Mutating a minibinder against ribosomal protein bS18 acetyltransferase

The target is [ribosomal protein bS18]-alanine N-acetyltransferase.

Target sequence: MLQIAPLDWQPEIVVVEQQAHALAWSERLLQSCFGSGYKNWGAWVDQHLAAFLIVQEVLDEWTVMNIATAVRFQRQGVATQLIQHLQKQASQQQAIIWLEVRASNEAAIQLYLKCGFVERGKRARYYRNADDTREDAIVMSWQA

Starting minibinder: DLYDKVFTDKQRRFLAQLLDAERHFREFGFTEVADRIARLIERFVEEPDTVDIAVFYAERRDIVRDTFESLR

Predicted complex (target, then binder):
Amino acid sequence: MLQIAPLDWQPEIVVVEQQAHALAWSERLLQSCFGSGYKNWGAWVDQHLAAFLIVQEVLDEWTVMNIATAVRFQRQGVATQLIQHLQKQASQQQAIIWLEVRASNEAAIQLYLKCGFVERGKRARYYRNADDTREDAIVMSWQA
Amino acid sequence: DLYDKVFTDKQRRFLAQLLDAERHFREFGFTEVADRIARLIERFVEEPDTVDIAVFYAERRDIVRDTFESLR
Repeated sequence: MLQIAPLDWQPEIVVVEQQAHALAWSERLLQSCFGSGYKNWGAWVDQHLAAFLIVQEVLDEWTVMNIATAVRFQRQGVATQLIQHLQKQASQQQAIIWLEVRASNEAAIQLYLKCGFVERGKRARYYRNADDTREDAIVMSWQA
Repeated sequence: DLYDKVFTDKQRRFLAQLLDAERHFREFGFTEVADRIARLIERFVEEPDTVDIAVFYAERRDIVRDTFESLR
């Protein structure tokens, strides 16, 4: 049974991050997001951390800084449920949600479009690839 | 004082968040992020009559995201 709740720092966050991203954030960078100005959520399946969401809050503008799903829980709707949970929270506080996604990540773009996010622009050559080339970011937002 | 008379409640809350964020990143050892936030704070308080908080929201967001992407 999937349960979503506020996420405090725990070492398994590093494991989930490394499974989800080829260019994973360091433990230090992840830890720096567990303090003032952040609202972070986890998704658990039977007490295992299946996914997490790191959100920077600046008054009524919330930014998805990172979202990661552990490999054994990928493609099971966990990320969608985390995003929908965030949208419910943002509606209650009249906040707008911003995010950026690699232009090549069609699955994530389609997920966000189905959740009602709208493309707002592009940031040229924003993301670094493992081979040191760069790709565009698609900037998206959502508001209730 | 000009800052007390010019700043709206929303602007004062935003300034408080910027000050907290600068302290947080500095204490955590992300000096470059903290320095960029400090420069944003200076601009925010030095131009109170022309402050468009939406512009500063976007810049605050970009400082953190851009720096984190550069550190990956």

All structures and binding effects described here are computed rather than measured.

The first trial makes R61→A in the starting design, which serves as the template. The binder's R61, in helix 3, forms a salt bridge with the target's E61 and lies against its T63 and W98. What follows is a predicted impairment of binding, with no reliable bound structure. Alanine has neither the charge nor the reach of arginine, and either loss could matter.

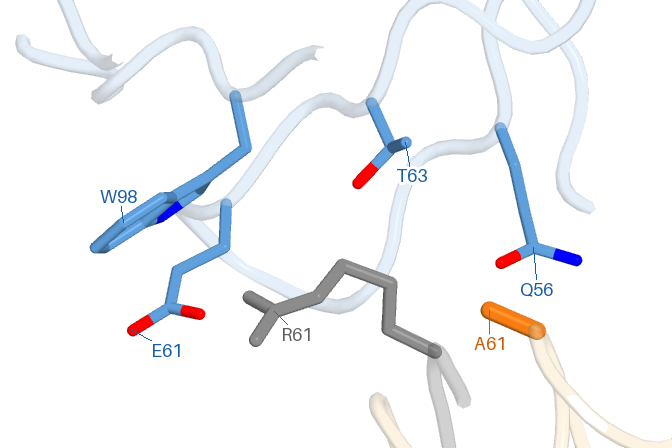
Binder mutation R61→A near target Q56, E61, T63 and W98, with the old side chain gray, the new one orange and target residues blue. Each close-up shows one of several predicted models, with close polar atoms joined by dashes; the text follows the consensus of the predictions, so the two can differ.

F28→A alters helix 1, where the binder's phenylalanine rests on the target's R28, Q31 and S32. Modelled engagement is reduced relative to the template, and the placement of the binder becomes uncertain. A methyl group probably covers too little of this surface.

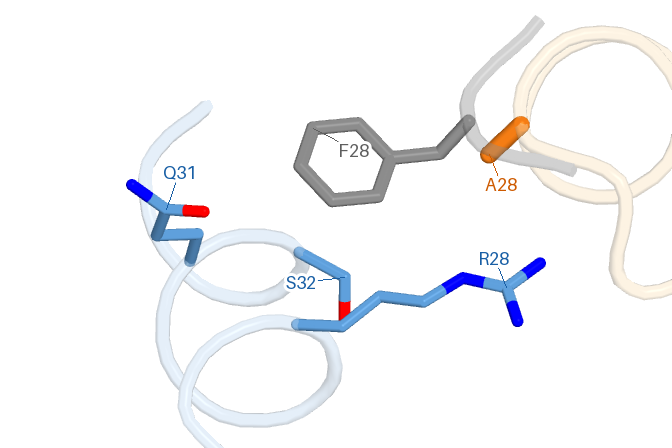
F28→A beside target R28, Q31 and S32.

R61→W puts a large aromatic ring in place of the arginine that pairs with the target's E61. With this change, the binder is expected to bind worse. Again no dependable complex emerges. Since small and large neutral residues both lose ground, arginine's charge or flexible shape seems more important than bulk.

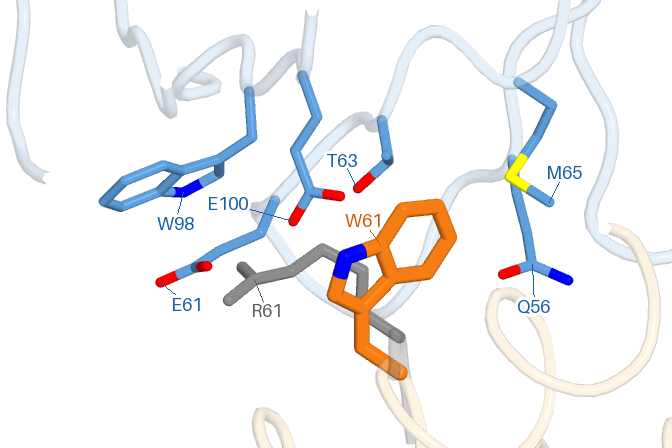
R61→W among target Q56, E61, T63, M65, W98 and E100.

F28→L exchanges the ring lying on the target's R28, Q31 and S32 for a branched aliphatic group. The substitution is about neutral for predicted affinity and is not kept. Leucine touches S32 and its backbone hydrogen-bonds to R28, while the binder's R60 loses a hydrogen bond to the target's Q56. A sizeable hydrophobic group appears sufficient here, aromatic or not.

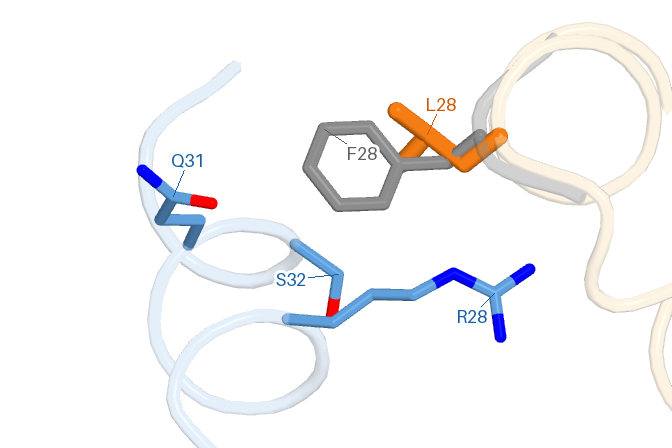
F28→L beside target R28, Q31 and S32.

R72→M changes the binder's C-terminal residue, which lies against the target's L23 and W25 and hydrogen-bonds to the L23 backbone and, through its own backbone, to R128. Computed affinity turns out lower, and the binder has no trustworthy position. Methionine mimics the nonpolar stem of arginine but lacks its hydrogen-bonding tip, which may help secure the chain end.

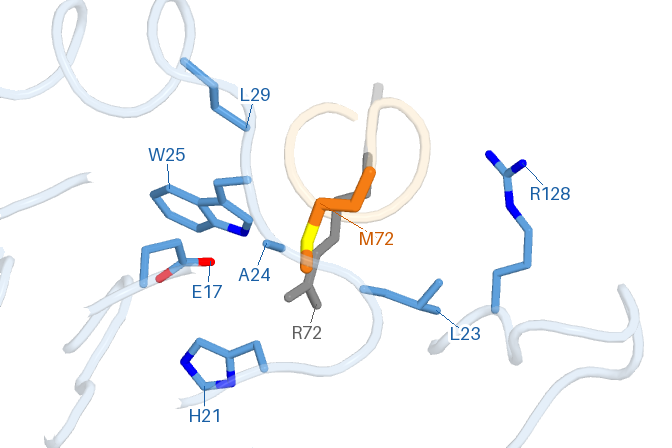
R72→M with target E17, H21, L23, A24, W25, L29 and R128.

Y57→W enlarges a helix 3 ring that contacts the target's V58, L59 and E61. The model shows essentially no net effect on binding, so the template stands. Tryptophan trades L59 for W98 and hydrogen-bonds to the V58 backbone. The binder's R61 gains a salt bridge to the target's E100 but approaches its like-charged R123. Gains and losses plausibly cancel.

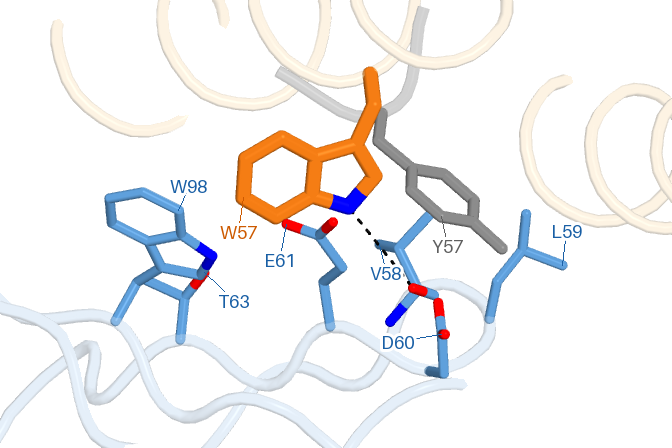
Y57→W with target V58, L59, D60, E61, T63 and W98.

Y57→M replaces the same tyrosine, on the target's V58, L59 and E61, with a flexible chain. Predicted engagement is greatly improved, and this design becomes the template. Methionine touches the same three residues. Elsewhere, the binder's L71 reaches the target's L29, while a few contacts lapse, including the salt bridge from binder K10 to target D60. These changes do not explain so large a gain, though methionine may fit the surface more easily than a rigid ring.

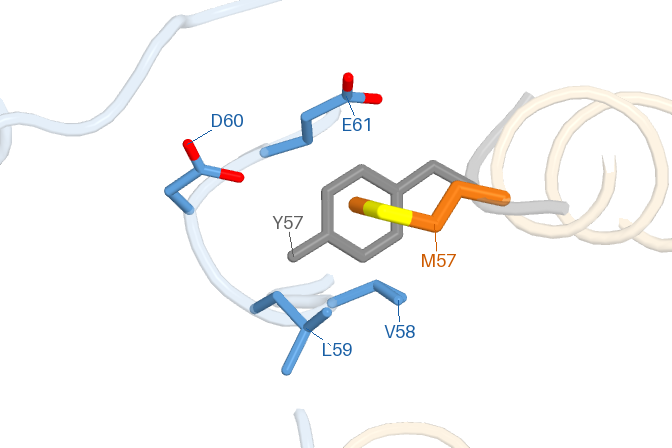
Y57→M beside target V58, L59, D60 and E61.

F30→D places an acid in the loop after helix 1, where the binder's phenylalanine leans on the target's R28 and L29. Once it is made, the binder is predicted to bind less well. Aspartate finds no lasting partner, despite the nearby arginine. The site seems to reward nonpolar coverage more than an opposite charge.

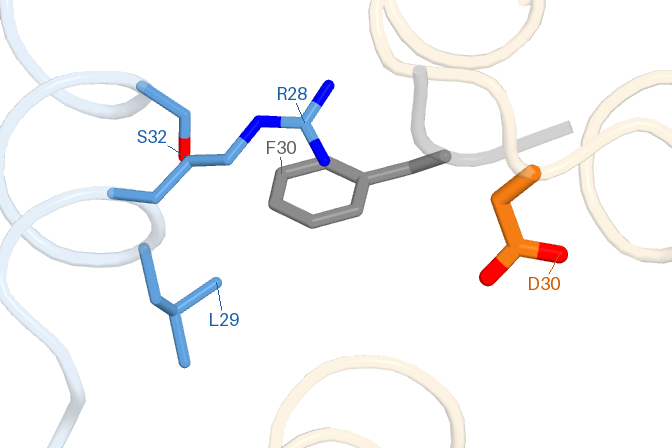
F30→D near target R28, L29 and S32.

F28→A is now tried in the M57 template, where the binder's ring touches the target's Q31 and S32. The substitution reduces computed affinity. Alanine makes only a backbone hydrogen bond to the target's R28, and binder L71 leaves target L29. With alanine unfavorable in both backgrounds and leucine tolerated in the earlier one, side-chain size is the likely requirement.

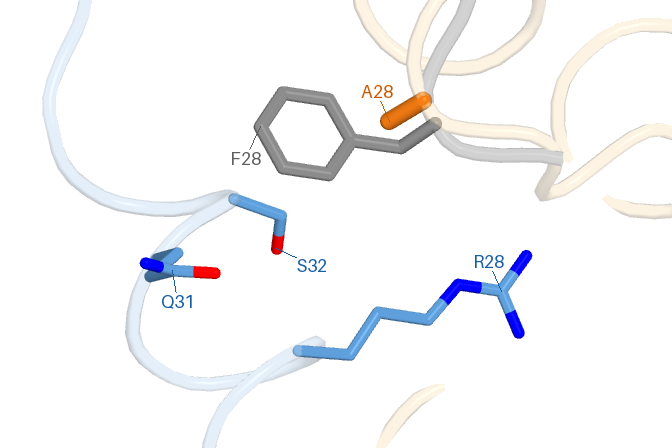
F28→A in the M57 template, beside target R28, Q31 and S32.

E69→M removes a charge from helix 3, where the binder's glutamate lies along the target's Y126 and Y127. Predicted affinity comes out lower. Methionine retains both contacts, but the backbone of binder R65 loses its hydrogen bond to Y126, and binder R72 switches its hydrogen bond from the target's L23 backbone to its N66. Glutamate may help keep these neighboring arginines in place.

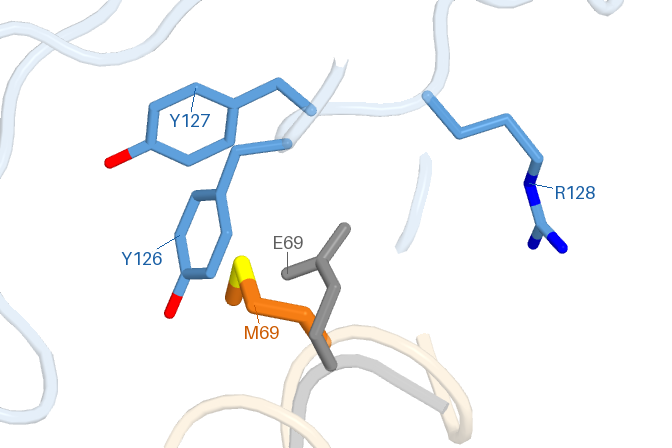
E69→M beside target Y126, Y127 and R128.

M57→H puts a small polar ring where the binder's methionine meets the target's V58, L59 and E61. The predicted consequence is impaired binding. Like tryptophan, histidine hydrogen-bonds to the V58 backbone and gives up L59. Tyrosine touches L59 yet also trails methionine, so that contact cannot be the whole explanation, and a pliable nonpolar chain probably suits the site best.

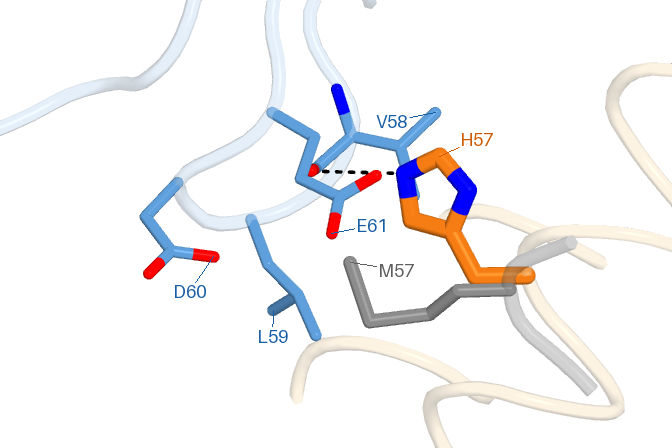
M57→H beside target V58, L59, D60 and E61.

R72→Y replaces the binder's terminal arginine, which in this template hydrogen-bonds to the target's L23 backbone, touches W25 and sits near the like-charged R102. Modelled engagement is sharply reduced. Tyrosine rests on L23 and R128 but loses the hydrogen bond and W25, while binder L71 parts from target L29. As with methionine, packing apparently cannot replace arginine's polar tip, even with the repulsion removed.

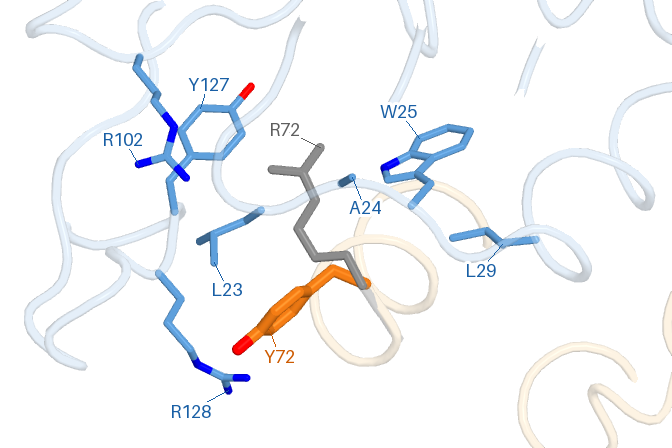
R72→Y with target L23, A24, W25, L29, R102, Y127 and R128.

F68→E introduces a charge in helix 3, where the binder's ring nestles among the target's W25, L29, C33 and M65. So altered, the binder is expected to bind far worse. Glutamate reaches only W25 and L29, and binder L71 again loses L29. Stripping water from a carboxylate in such hydrophobic surroundings, with no partner charge, is probably costly.

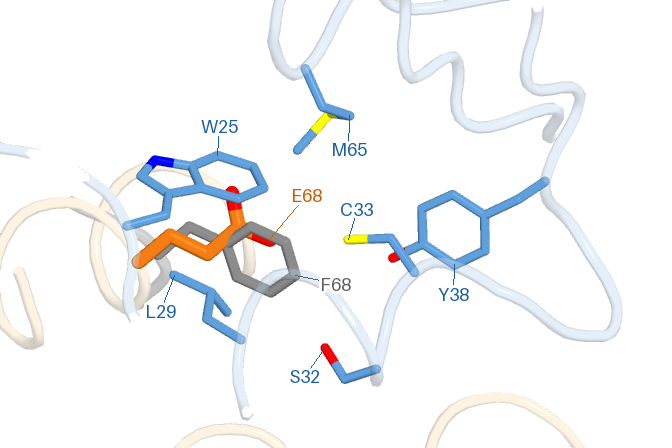
F68→E among target W25, L29, S32, C33, Y38 and M65.

R65→Q shortens and neutralizes a helix 3 residue that forms a salt bridge with the target's E100, touches M65 and hydrogen-bonds to its backbone. The substitution is roughly neutral for modelled affinity and is not adopted. Glutamine keeps the M65 packing and a hydrogen bond from its own backbone to the target's Y126. The lost salt bridge and hydrogen bond seem to contribute little overall, perhaps because water competes for such polar groups.

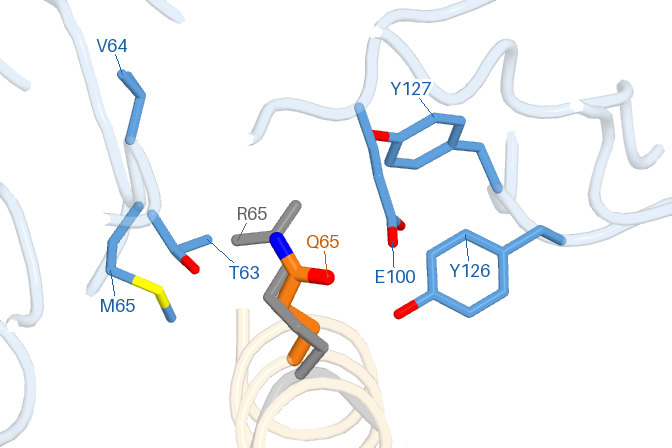
R65→Q with target T63, V64, M65, E100, Y126 and Y127.

T67→H changes a helix 3 threonine that has no persistent contact with the target. Computed affinity turns out higher, and the mutation joins the template. Histidine reaches the target's L29, and binder D66 regains a hydrogen bond to target Y126. The larger side chain probably extends the cover that the binder's F30, F68 and L71 give to L29.

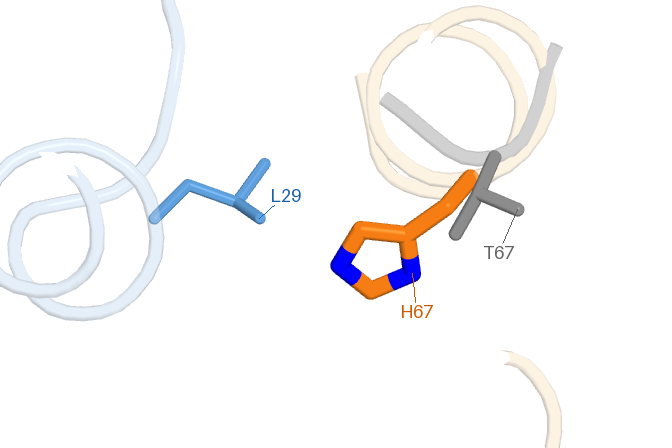
T67→H beside target L29.

H24→N changes a helix 1 residue that hydrogen-bonds to the backbone of the target's S32. What follows is a predicted enhancement of binding, and the mutation is kept. Asparagine preserves that bond, while binder D20 gains one to target S36 and binder D66 loses its bond to target Y126. The compact amide may let helix 1 settle more favorably, although this exchange of contacts does not establish the cause.

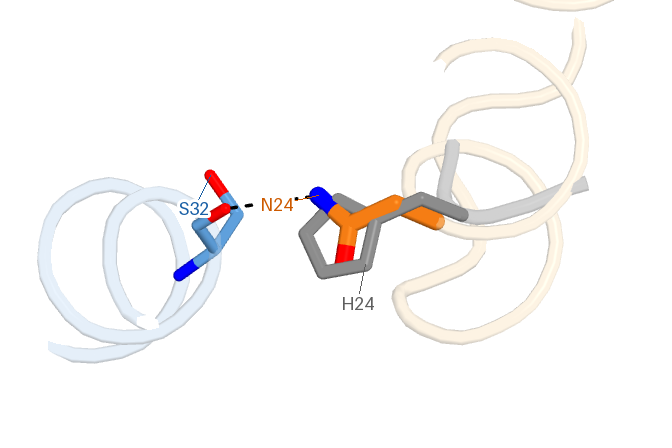
H24→N beside target S32.

The best design carries H24→N/Y57→M/T67→H. It has a confidently modelled interface and is predicted to bind far better than the starting design.

Final minibinder: DLYDKVFTDKQRRFLAQLLDAERNFREFGFTEVADRIARLIERFVEEPDTVDIAVFMAERRDIVRDHFESLR

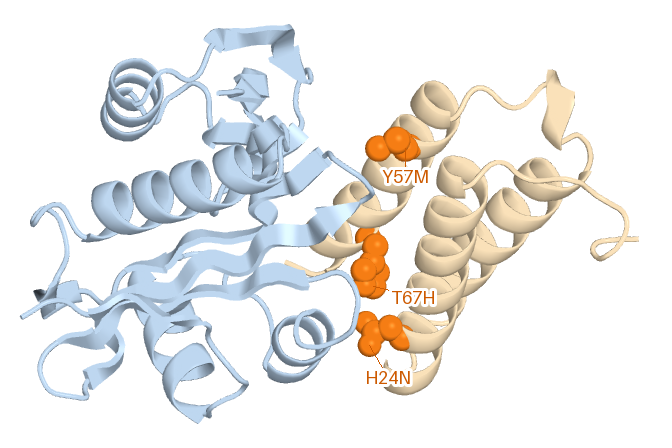
The final complex, with the target pale blue, the binder pale orange and side chains that differ from the start shown as orange spheres.

The predictions favor nonpolar coverage of two target regions. Around the target's W25, L29, C33 and M65, they favor the binder's F68, supported at L29 by F30, H67 and L71. On the target's V58 and L59, they prefer a flexible methionine at binder position 57 to any ring tried. The binder's K10, R13, F14 and Q17 also meet this second region but remain untested. Near the target's Q31 and S32, binder position 28 needs a substantial hydrophobic side chain.

Among polar residues, the predictions favor binder R61 opposite target E61, binder R72 at the target's L23 backbone, binder E69 along the target's Y126 and Y127, and binder N24 at the target's S32 backbone. Binder position 65 accepts glutamine as well as arginine. The changes to avoid are acids at binder positions 30 and 68, alanine at 28, and hydrophobic replacements for the charged residues at 61, 69 and 72.